Engineer: The target is a DUF3598 domain-containing protein from Sorangium cellulosum, and its site consists mostly of strands and loops.

Target sequence: MPPTCELIPIRFYFHCGWAIQVDPSFESELLYGGETLRMFDPGERREVSLSSMIYRRHDGAPFTAKEVLDTFPPHEMSGLRYEHEEGQVAGAALWMHGESDDEPEPCWVLMAIMVCPEAGRLARCTIVCKEESDRDWAVDTWRSITRTPPPVQLGPGPATS

Starting minibinder: SKRYNATILAKLAGDKWVRLTLREDGAFAIYSSSGVDENILEVIADFLSENPDKIFEVEDLEEKLKKKIEKIFEKYSGDYLEEVKKELEKFV

This is the structural model for those sequences.
Amino acid sequence: MPPTCELIPIRFYFHCGWAIQVDPSFESELLYGGETLRMFDPGERREVSLSSMIYRRHDGAPFTAKEVLDTFPPHEMSGLRYEHEEGQVAGAALWMHGESDDEPEPCWVLMAIMVCPEAGRLARCTIVCKEESDRDWAVDTWRSITRTPPPVQLGPGPATS
Amino acid sequence: SKRYNATILAKLAGDKWVRLTLREDGAFAIYSSSGVDENILEVIADFLSENPDKIFEVEDLEEKLKKKIEKIFEKYSGDYLEEVKKELEKFV
Repeated sequence: MPPTCELIPIRFYFHCGWAIQVDPSFESELLYGGETLRMFDPGERREVSLSSMIYRRHDGAPFTAKEVLDTFPPHEMSGLRYEHEEGQVAGAALWMHGESDDEPEPCWVLMAIMVCPEAGRLARCTIVCKEESDRDWAVDTWRSITRTPPPVQLGPGPATS
Repeated sequence: SKRYNATILAKLAGDKWVRLTLREDGAFAIYSSSGVDENILEVIADFLSENPDKIFEVEDLEEKLKKKIEKIFEKYSGDYLEEVKKELEKFV
């Protein structure tokens, strides 16, 4: 049997050294002056939003992705929970049914966090899907997030004419 | 006991911005638009981590910290991190 044609994912790079893999058909835009990278397929049936922040405690105490995820919802929400650990990143996510009486179709949401505790940085990842069956794709997409620290920048040399 | 959040939005040249959320328990978050010098943000984060109690003793904290951050990004590039550190130390 010949090998199947594999969809080669594309990688979107975001500031603070974050990167995420999505399907090759996805497009992107920067929102809120570049605070959020929005990625979406042409039919807008799947949407990924990625934002980054420095997050630290004053005493340098470590924080966990689960701890951070729990600070965003104002109360416990029901859904499926996932964890992730790979390399220098760790993550936590909650897959749930979207809440909107105004939407003509149901939506499903992965609310997710990826942290790099040694750097005191985190990425918030929100994935919105039209189908419940998109769950595995959403989880895989969130788990594809990596962080590469930016290179140390030396001052610019003198400009040559 | 109540938890207090201070929220600062510093608007920078070129429609860039930095948002800082401080909690009384010492946790903080720094958000930014794209193109903001991350090395300067790291120096700000180090300063906040090293001075948690003194920061909340500053009168008019939100306004004064906002202006300090705006001044830093106006005056310095990432080539001048030691100068940024010294400027921040004057805040407390």

How do they meet?

Analyst: All structures and outcomes here are computed predictions, not laboratory measurements. The binder's third strand pairs with the target backbone at Ile54, Arg56 and His58, while its first helix forms salt bridges with target Arg56 and Arg121.

Engineer: Take binder Phe28 to Ile with Ala45 to Ser. Both original residues rest against target Arg56, and Ala45 also meets Ile54.

Analyst: Predicted affinity is about the same, so neither is kept. Ile28 preserves the backbone hydrogen bond to Arg56. Packing fades at both positions, perhaps offset by a new bond from binder Ser34 to target Gly33.

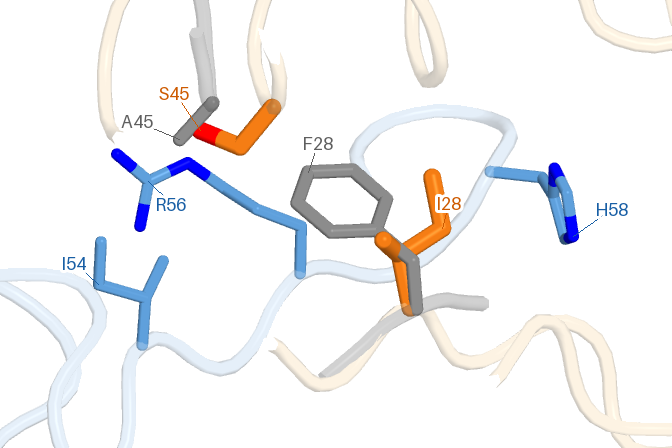
Phe28 to Ile and Ala45 to Ser, with old side chains gray, new ones orange, and target Ile54, Arg56 and His58 blue. Dashes in these pictures mark polar contacts in a single prediction; the description keeps to bonds found in a majority of the models.

Engineer: What about Ile30 to Trp with Ser49 to Leu? Binder Ile30 pairs with and packs against target Ile54; Ser49 grazes Arg56 through His58.

Analyst: Predicted affinity is far lower, and both are dropped. No reliable binding arrangement emerges. Tryptophan may crowd the paired strands, but neither mutation is isolated.

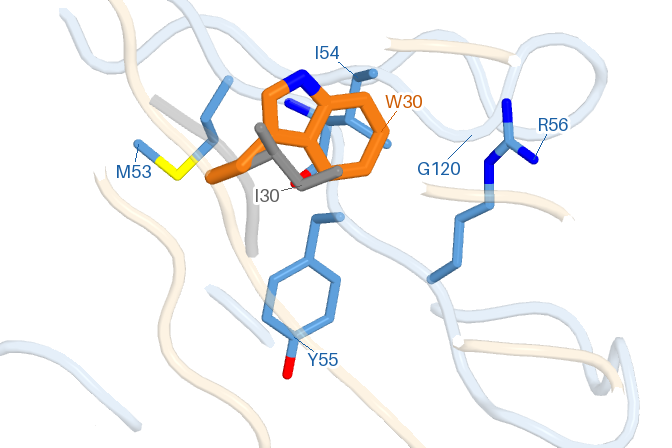
Ile30 to Trp, overlaid on the earlier pose, near target Met53, Ile54 and Tyr55.

Engineer: And Ala27 to Gln with Leu41 to Val? On the binder's pairing strand, Ala27 brushes target Tyr55 through Arg57; helical Leu41 brushes Ile54.

Analyst: The pair lowers predicted affinity and is discarded. The binder's placement becomes uncertain, so contacts cannot explain why.

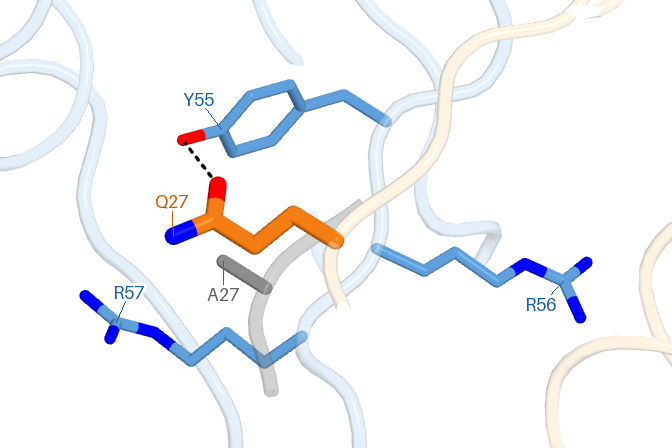
Ala27 to Gln beside target Tyr55, Arg56 and Arg57.

Engineer: Binder Glu42 forms salt bridges from the helix to target Arg56 and Arg121. What does Glu42 to Leu do?

Analyst: It leaves predicted affinity essentially unchanged, so Glu42 stays. Leucine lies against target Ile54, and that hydrophobic contact may compensate for the lost charge pairing.

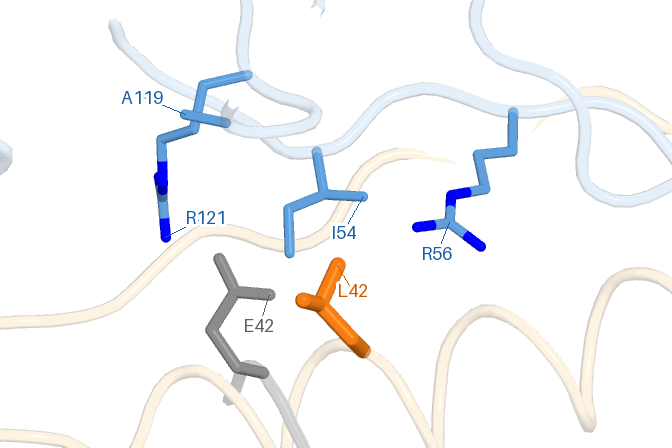
Glu42 to Leu among target Ile54, Arg56 and Arg121.

Engineer: How about Ser49 to Gln, where the binder helix only skims target Arg56 through His58?

Analyst: Predicted affinity is higher, making this the best design so far. Gln49 hydrogen-bonds to Arg56, probably thanks to its longer reach, and binder Ala27 settles against target Tyr55.

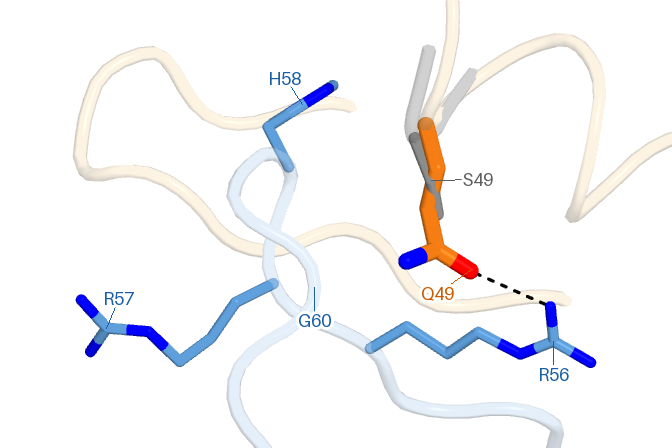
Ser49 to Gln near target Arg56, Arg57 and His58.

Engineer: On that background, what about Phe28 to Tyr, whose original ring leans on target Arg56?

Analyst: Predicted affinity hardly moves, and Phe28 remains. Tyrosine keeps the backbone bond and packing and also reaches target His58, without evident benefit.

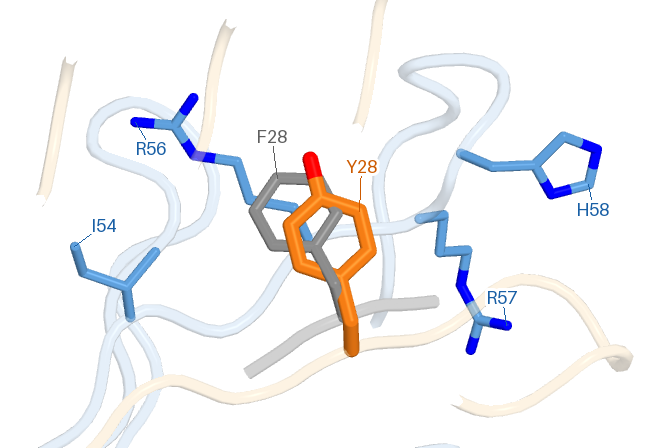
Phe28 to Tyr alongside target Arg56 and His58.

Engineer: Binder Ala45 nestles against target Ile54 and Arg56. How does Ala45 to Glu fare?

Analyst: This variant has far lower predicted affinity and is set aside. It yields no dependable complex. Although an acid could pair with the nearby arginines, there is probably too little room beneath the helix.

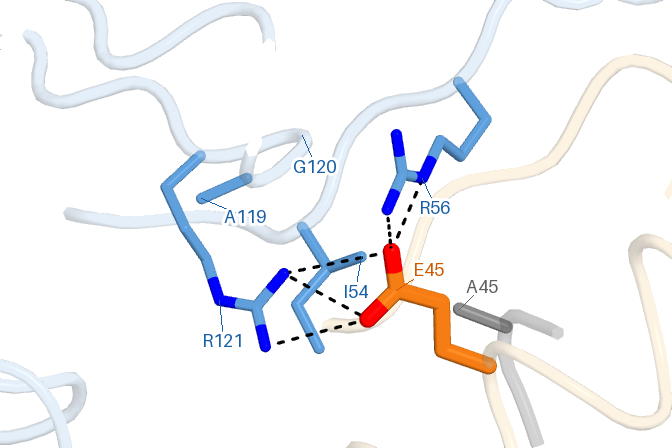
Ala45 to Glu with target Ile54, Arg56 and Arg121.

Engineer: And Pro52 to Tyr? That proline in the binder helix contacts target His58.

Analyst: Predicted affinity is higher, so Tyr52 is carried forward. It still meets His58, which binder Arg3 now also touches and hydrogen-bonds to. The aromatic ring plausibly offers histidine a broader surface than proline does.

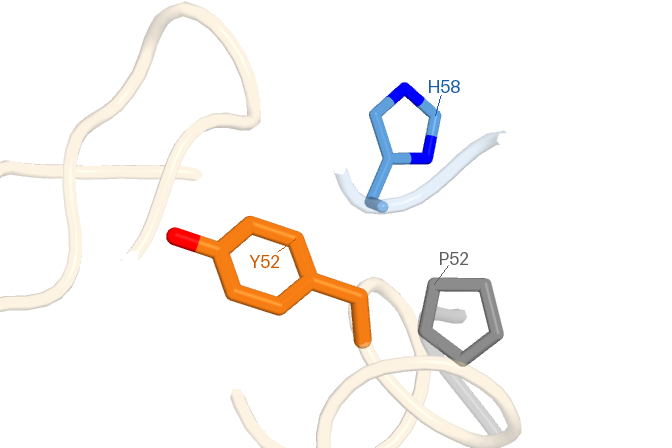
Pro52 to Tyr next to target His58.

Engineer: Consider Tyr31 to Gln with Ser34 to Lys. Binder Tyr31 lies against target Met53, while loop residue Ser34 shares a backbone bond with target Gly33 and touches Gly34.

Analyst: Together they give higher predicted affinity, and both join the best design so far. Gln31 retains the Met53 contact and adds a hydrogen bond to target Glu35; Lys34 keeps serine's contacts. The new bond may help, as might positive charge near Glu35, but the credit cannot be divided.

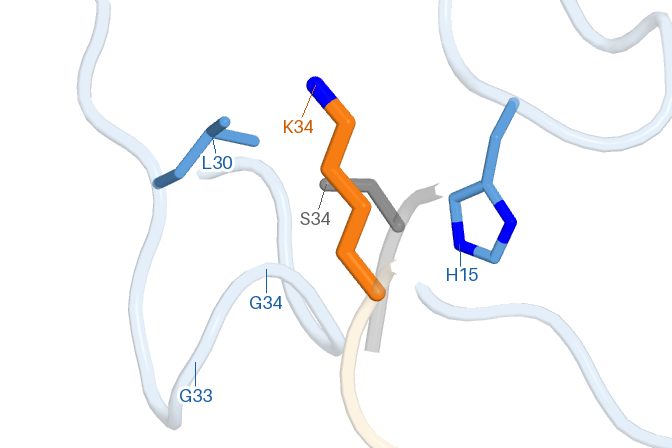
Ser34 to Lys near target His15, Leu30, Gly33 and Gly34.

Engineer: What of Arg3 to Ile, given that this binder loop residue now bonds to and rests on target His58?

Analyst: Predicted affinity holds roughly steady, and Arg3 is retained. Isoleucine makes no lasting target contact, which suggests that arginine's interactions are dispensable.

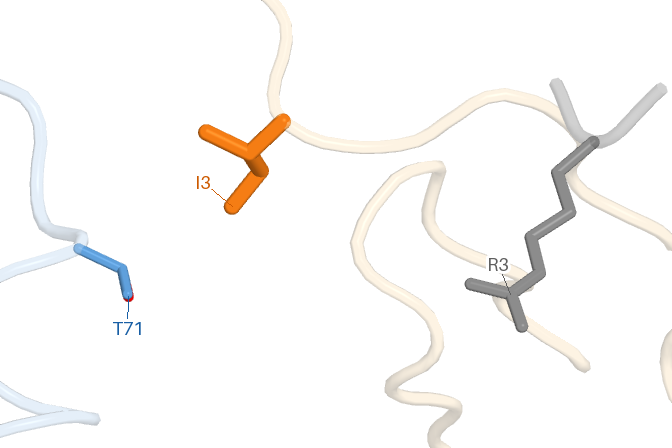
Arg3 to Ile, with the old binder overlaid on the new pose and target Thr71 drawn.

Engineer: And Ala27 to Gly, removing the binder methyl group that meets target Tyr55?

Analyst: Predicted affinity is lower, so alanine stays. The Tyr55 packing disappears, and binder Arg3 and Gln49 lose contact with target His58. Glycine's flexibility may also loosen the pairing strand.

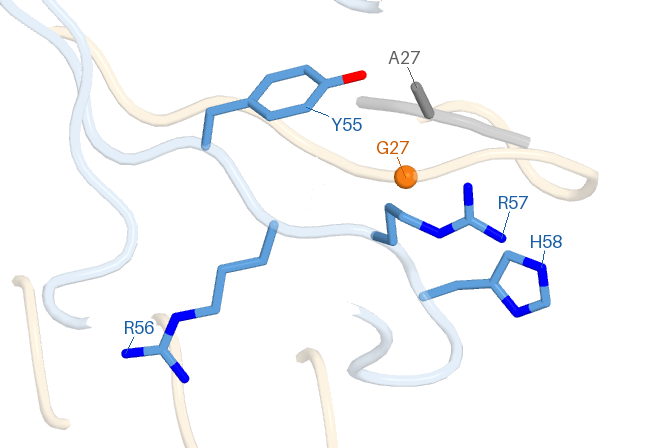
Ala27 to Gly beside target Tyr55 through His58.

Engineer: What happens with Phe28 to Ala, taking the binder's ring off target Arg56?

Analyst: Lower predicted affinity rules it out. The backbone bond survives, but binder Gln49 trades its hydrogen bond to Arg56 for packing, and Arg3 leaves target His58. Isoleucine also loses the Arg56 packing yet is tolerated in its paired variant, so bulk here may matter by supporting neighboring residues.

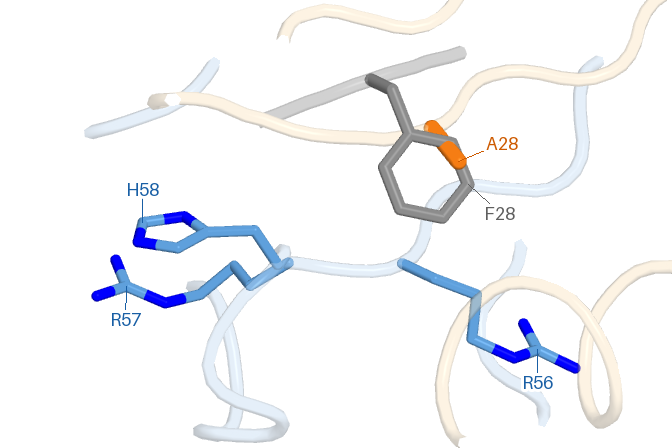
Phe28 to Ala near target Arg56, Arg57 and His58.

Engineer: Back where the binder helix meets target Ile54 and Arg56, what about Ala45 to Trp?

Analyst: Predicted affinity is far lower, and Ala45 remains. No convincing docked structure appears. With serine tolerated and glutamate also strongly disfavored, size is the likely constraint.

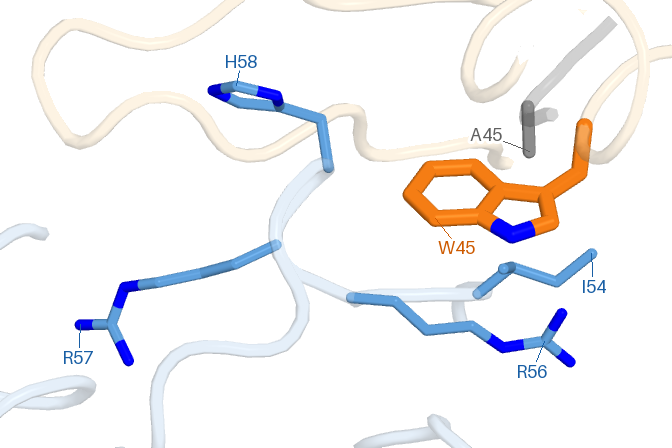
Ala45 to Trp among target Ile54, Arg56 and His58.

Engineer: Take Trp17 to Tyr with Leu41 to Val. On the binder's second strand, Trp17 bonds to the backbone of target Tyr32 and packs against Tyr32 and Glu35. Leu41 just grazes target Ile54.

Analyst: Predicted affinity comes out lower, so neither is adopted. Tyr17 bonds to Glu35 and abandons Tyr32, while Val41 stays peripheral. Binder Ser33 and Ala45 lose packing against target Gly33 and Arg56, respectively. Losing Tyr32 may matter, but both variants containing Val41 fare worse, and valine suits helices poorly.

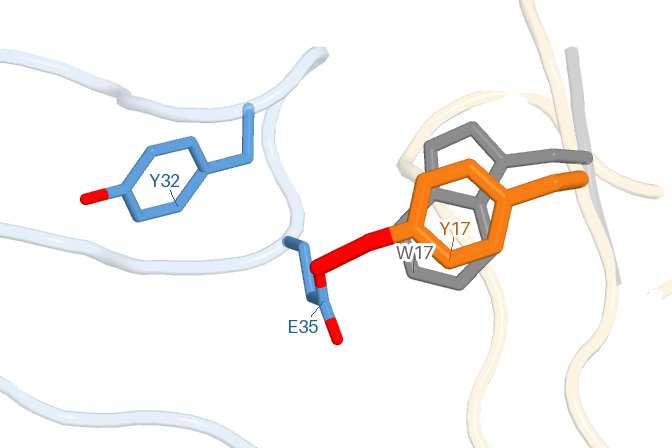
Trp17 to Tyr with target Tyr32 and Glu35.

Engineer: How about Ile30 to Ser, at the binder position paired with target Ile54?

Analyst: There is little change in predicted affinity, and Ile30 stays. Serine maintains both the backbone bond and the packing, suggesting that a large hydrophobic side chain is unnecessary.

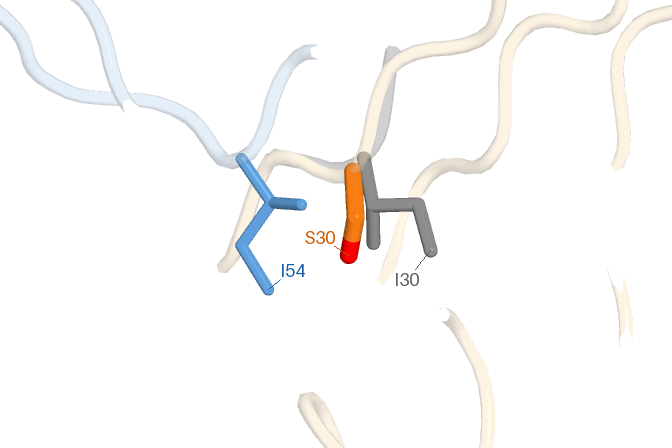
Ile30 to Ser opposite target Ile54.

Engineer: And Asp46 to Trp with Lys66 to Ala? Binder Asp46 forms a salt bridge with target Arg56; Lys66, on the second helix, has no persistent target contact.

Analyst: Predicted affinity is higher, and both are kept. Neither new residue holds onto the target, and Arg56 loses that salt bridge, its packing with binder Ala45 and its hydrogen bond with Gln49. The contacts do not explain the gain.

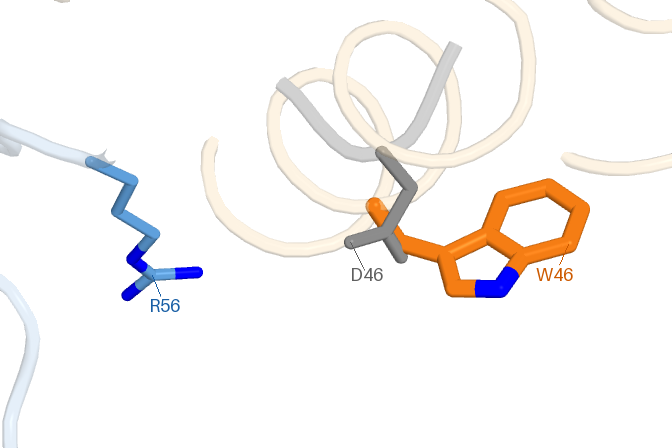
Asp46 to Trp near target Arg56.

Engineer: Which design is best overall?

Analyst: The one combining Tyr31 to Gln, Ser34 to Lys, Asp46 to Trp, Ser49 to Gln, Pro52 to Tyr and Lys66 to Ala. Its predicted affinity is far higher than the starting design's, and its interface is modelled with confidence.

Final sequence: SKRYNATILAKLAGDKWVRLTLREDGAFAIQSSKGVDENILEVIAWFLQENYDKIFEVEDLEEKLAKKIEKIFEKYSGDYLEEVKKELEKFV

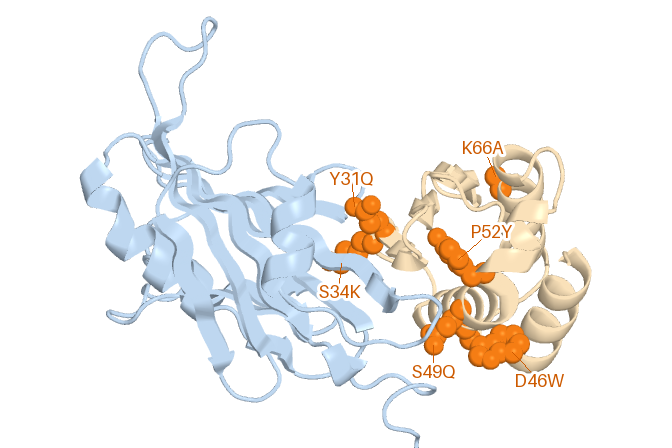
The final complex, with the target pale blue, the binder pale orange and side chains that differ from the start as orange spheres.

Engineer: So what does this target want from a binder?

Analyst: The predictions favor a strand whose positions 26, 28 and 30 pair with the backbone of target His58, Arg56 and Ile54. On that strand, they prefer alanine at 27 and a bulky residue at 28, while 30 accepts isoleucine or serine. The helix does best with a small residue at 45, plus glutamine at 49 and tyrosine at 52 against target His58.

Around target Tyr32 through Glu35, binder Trp17, Gln31 and Lys34 are favored, though only on evidence from paired mutations, as are Trp46 and Ala66 elsewhere. The salt bridge at either 42 or 46 appears replaceable. The predictions argue against large residues at 45, glycine at 27, alanine at 28 and, less certainly, tryptophan at 30 or valine at 41.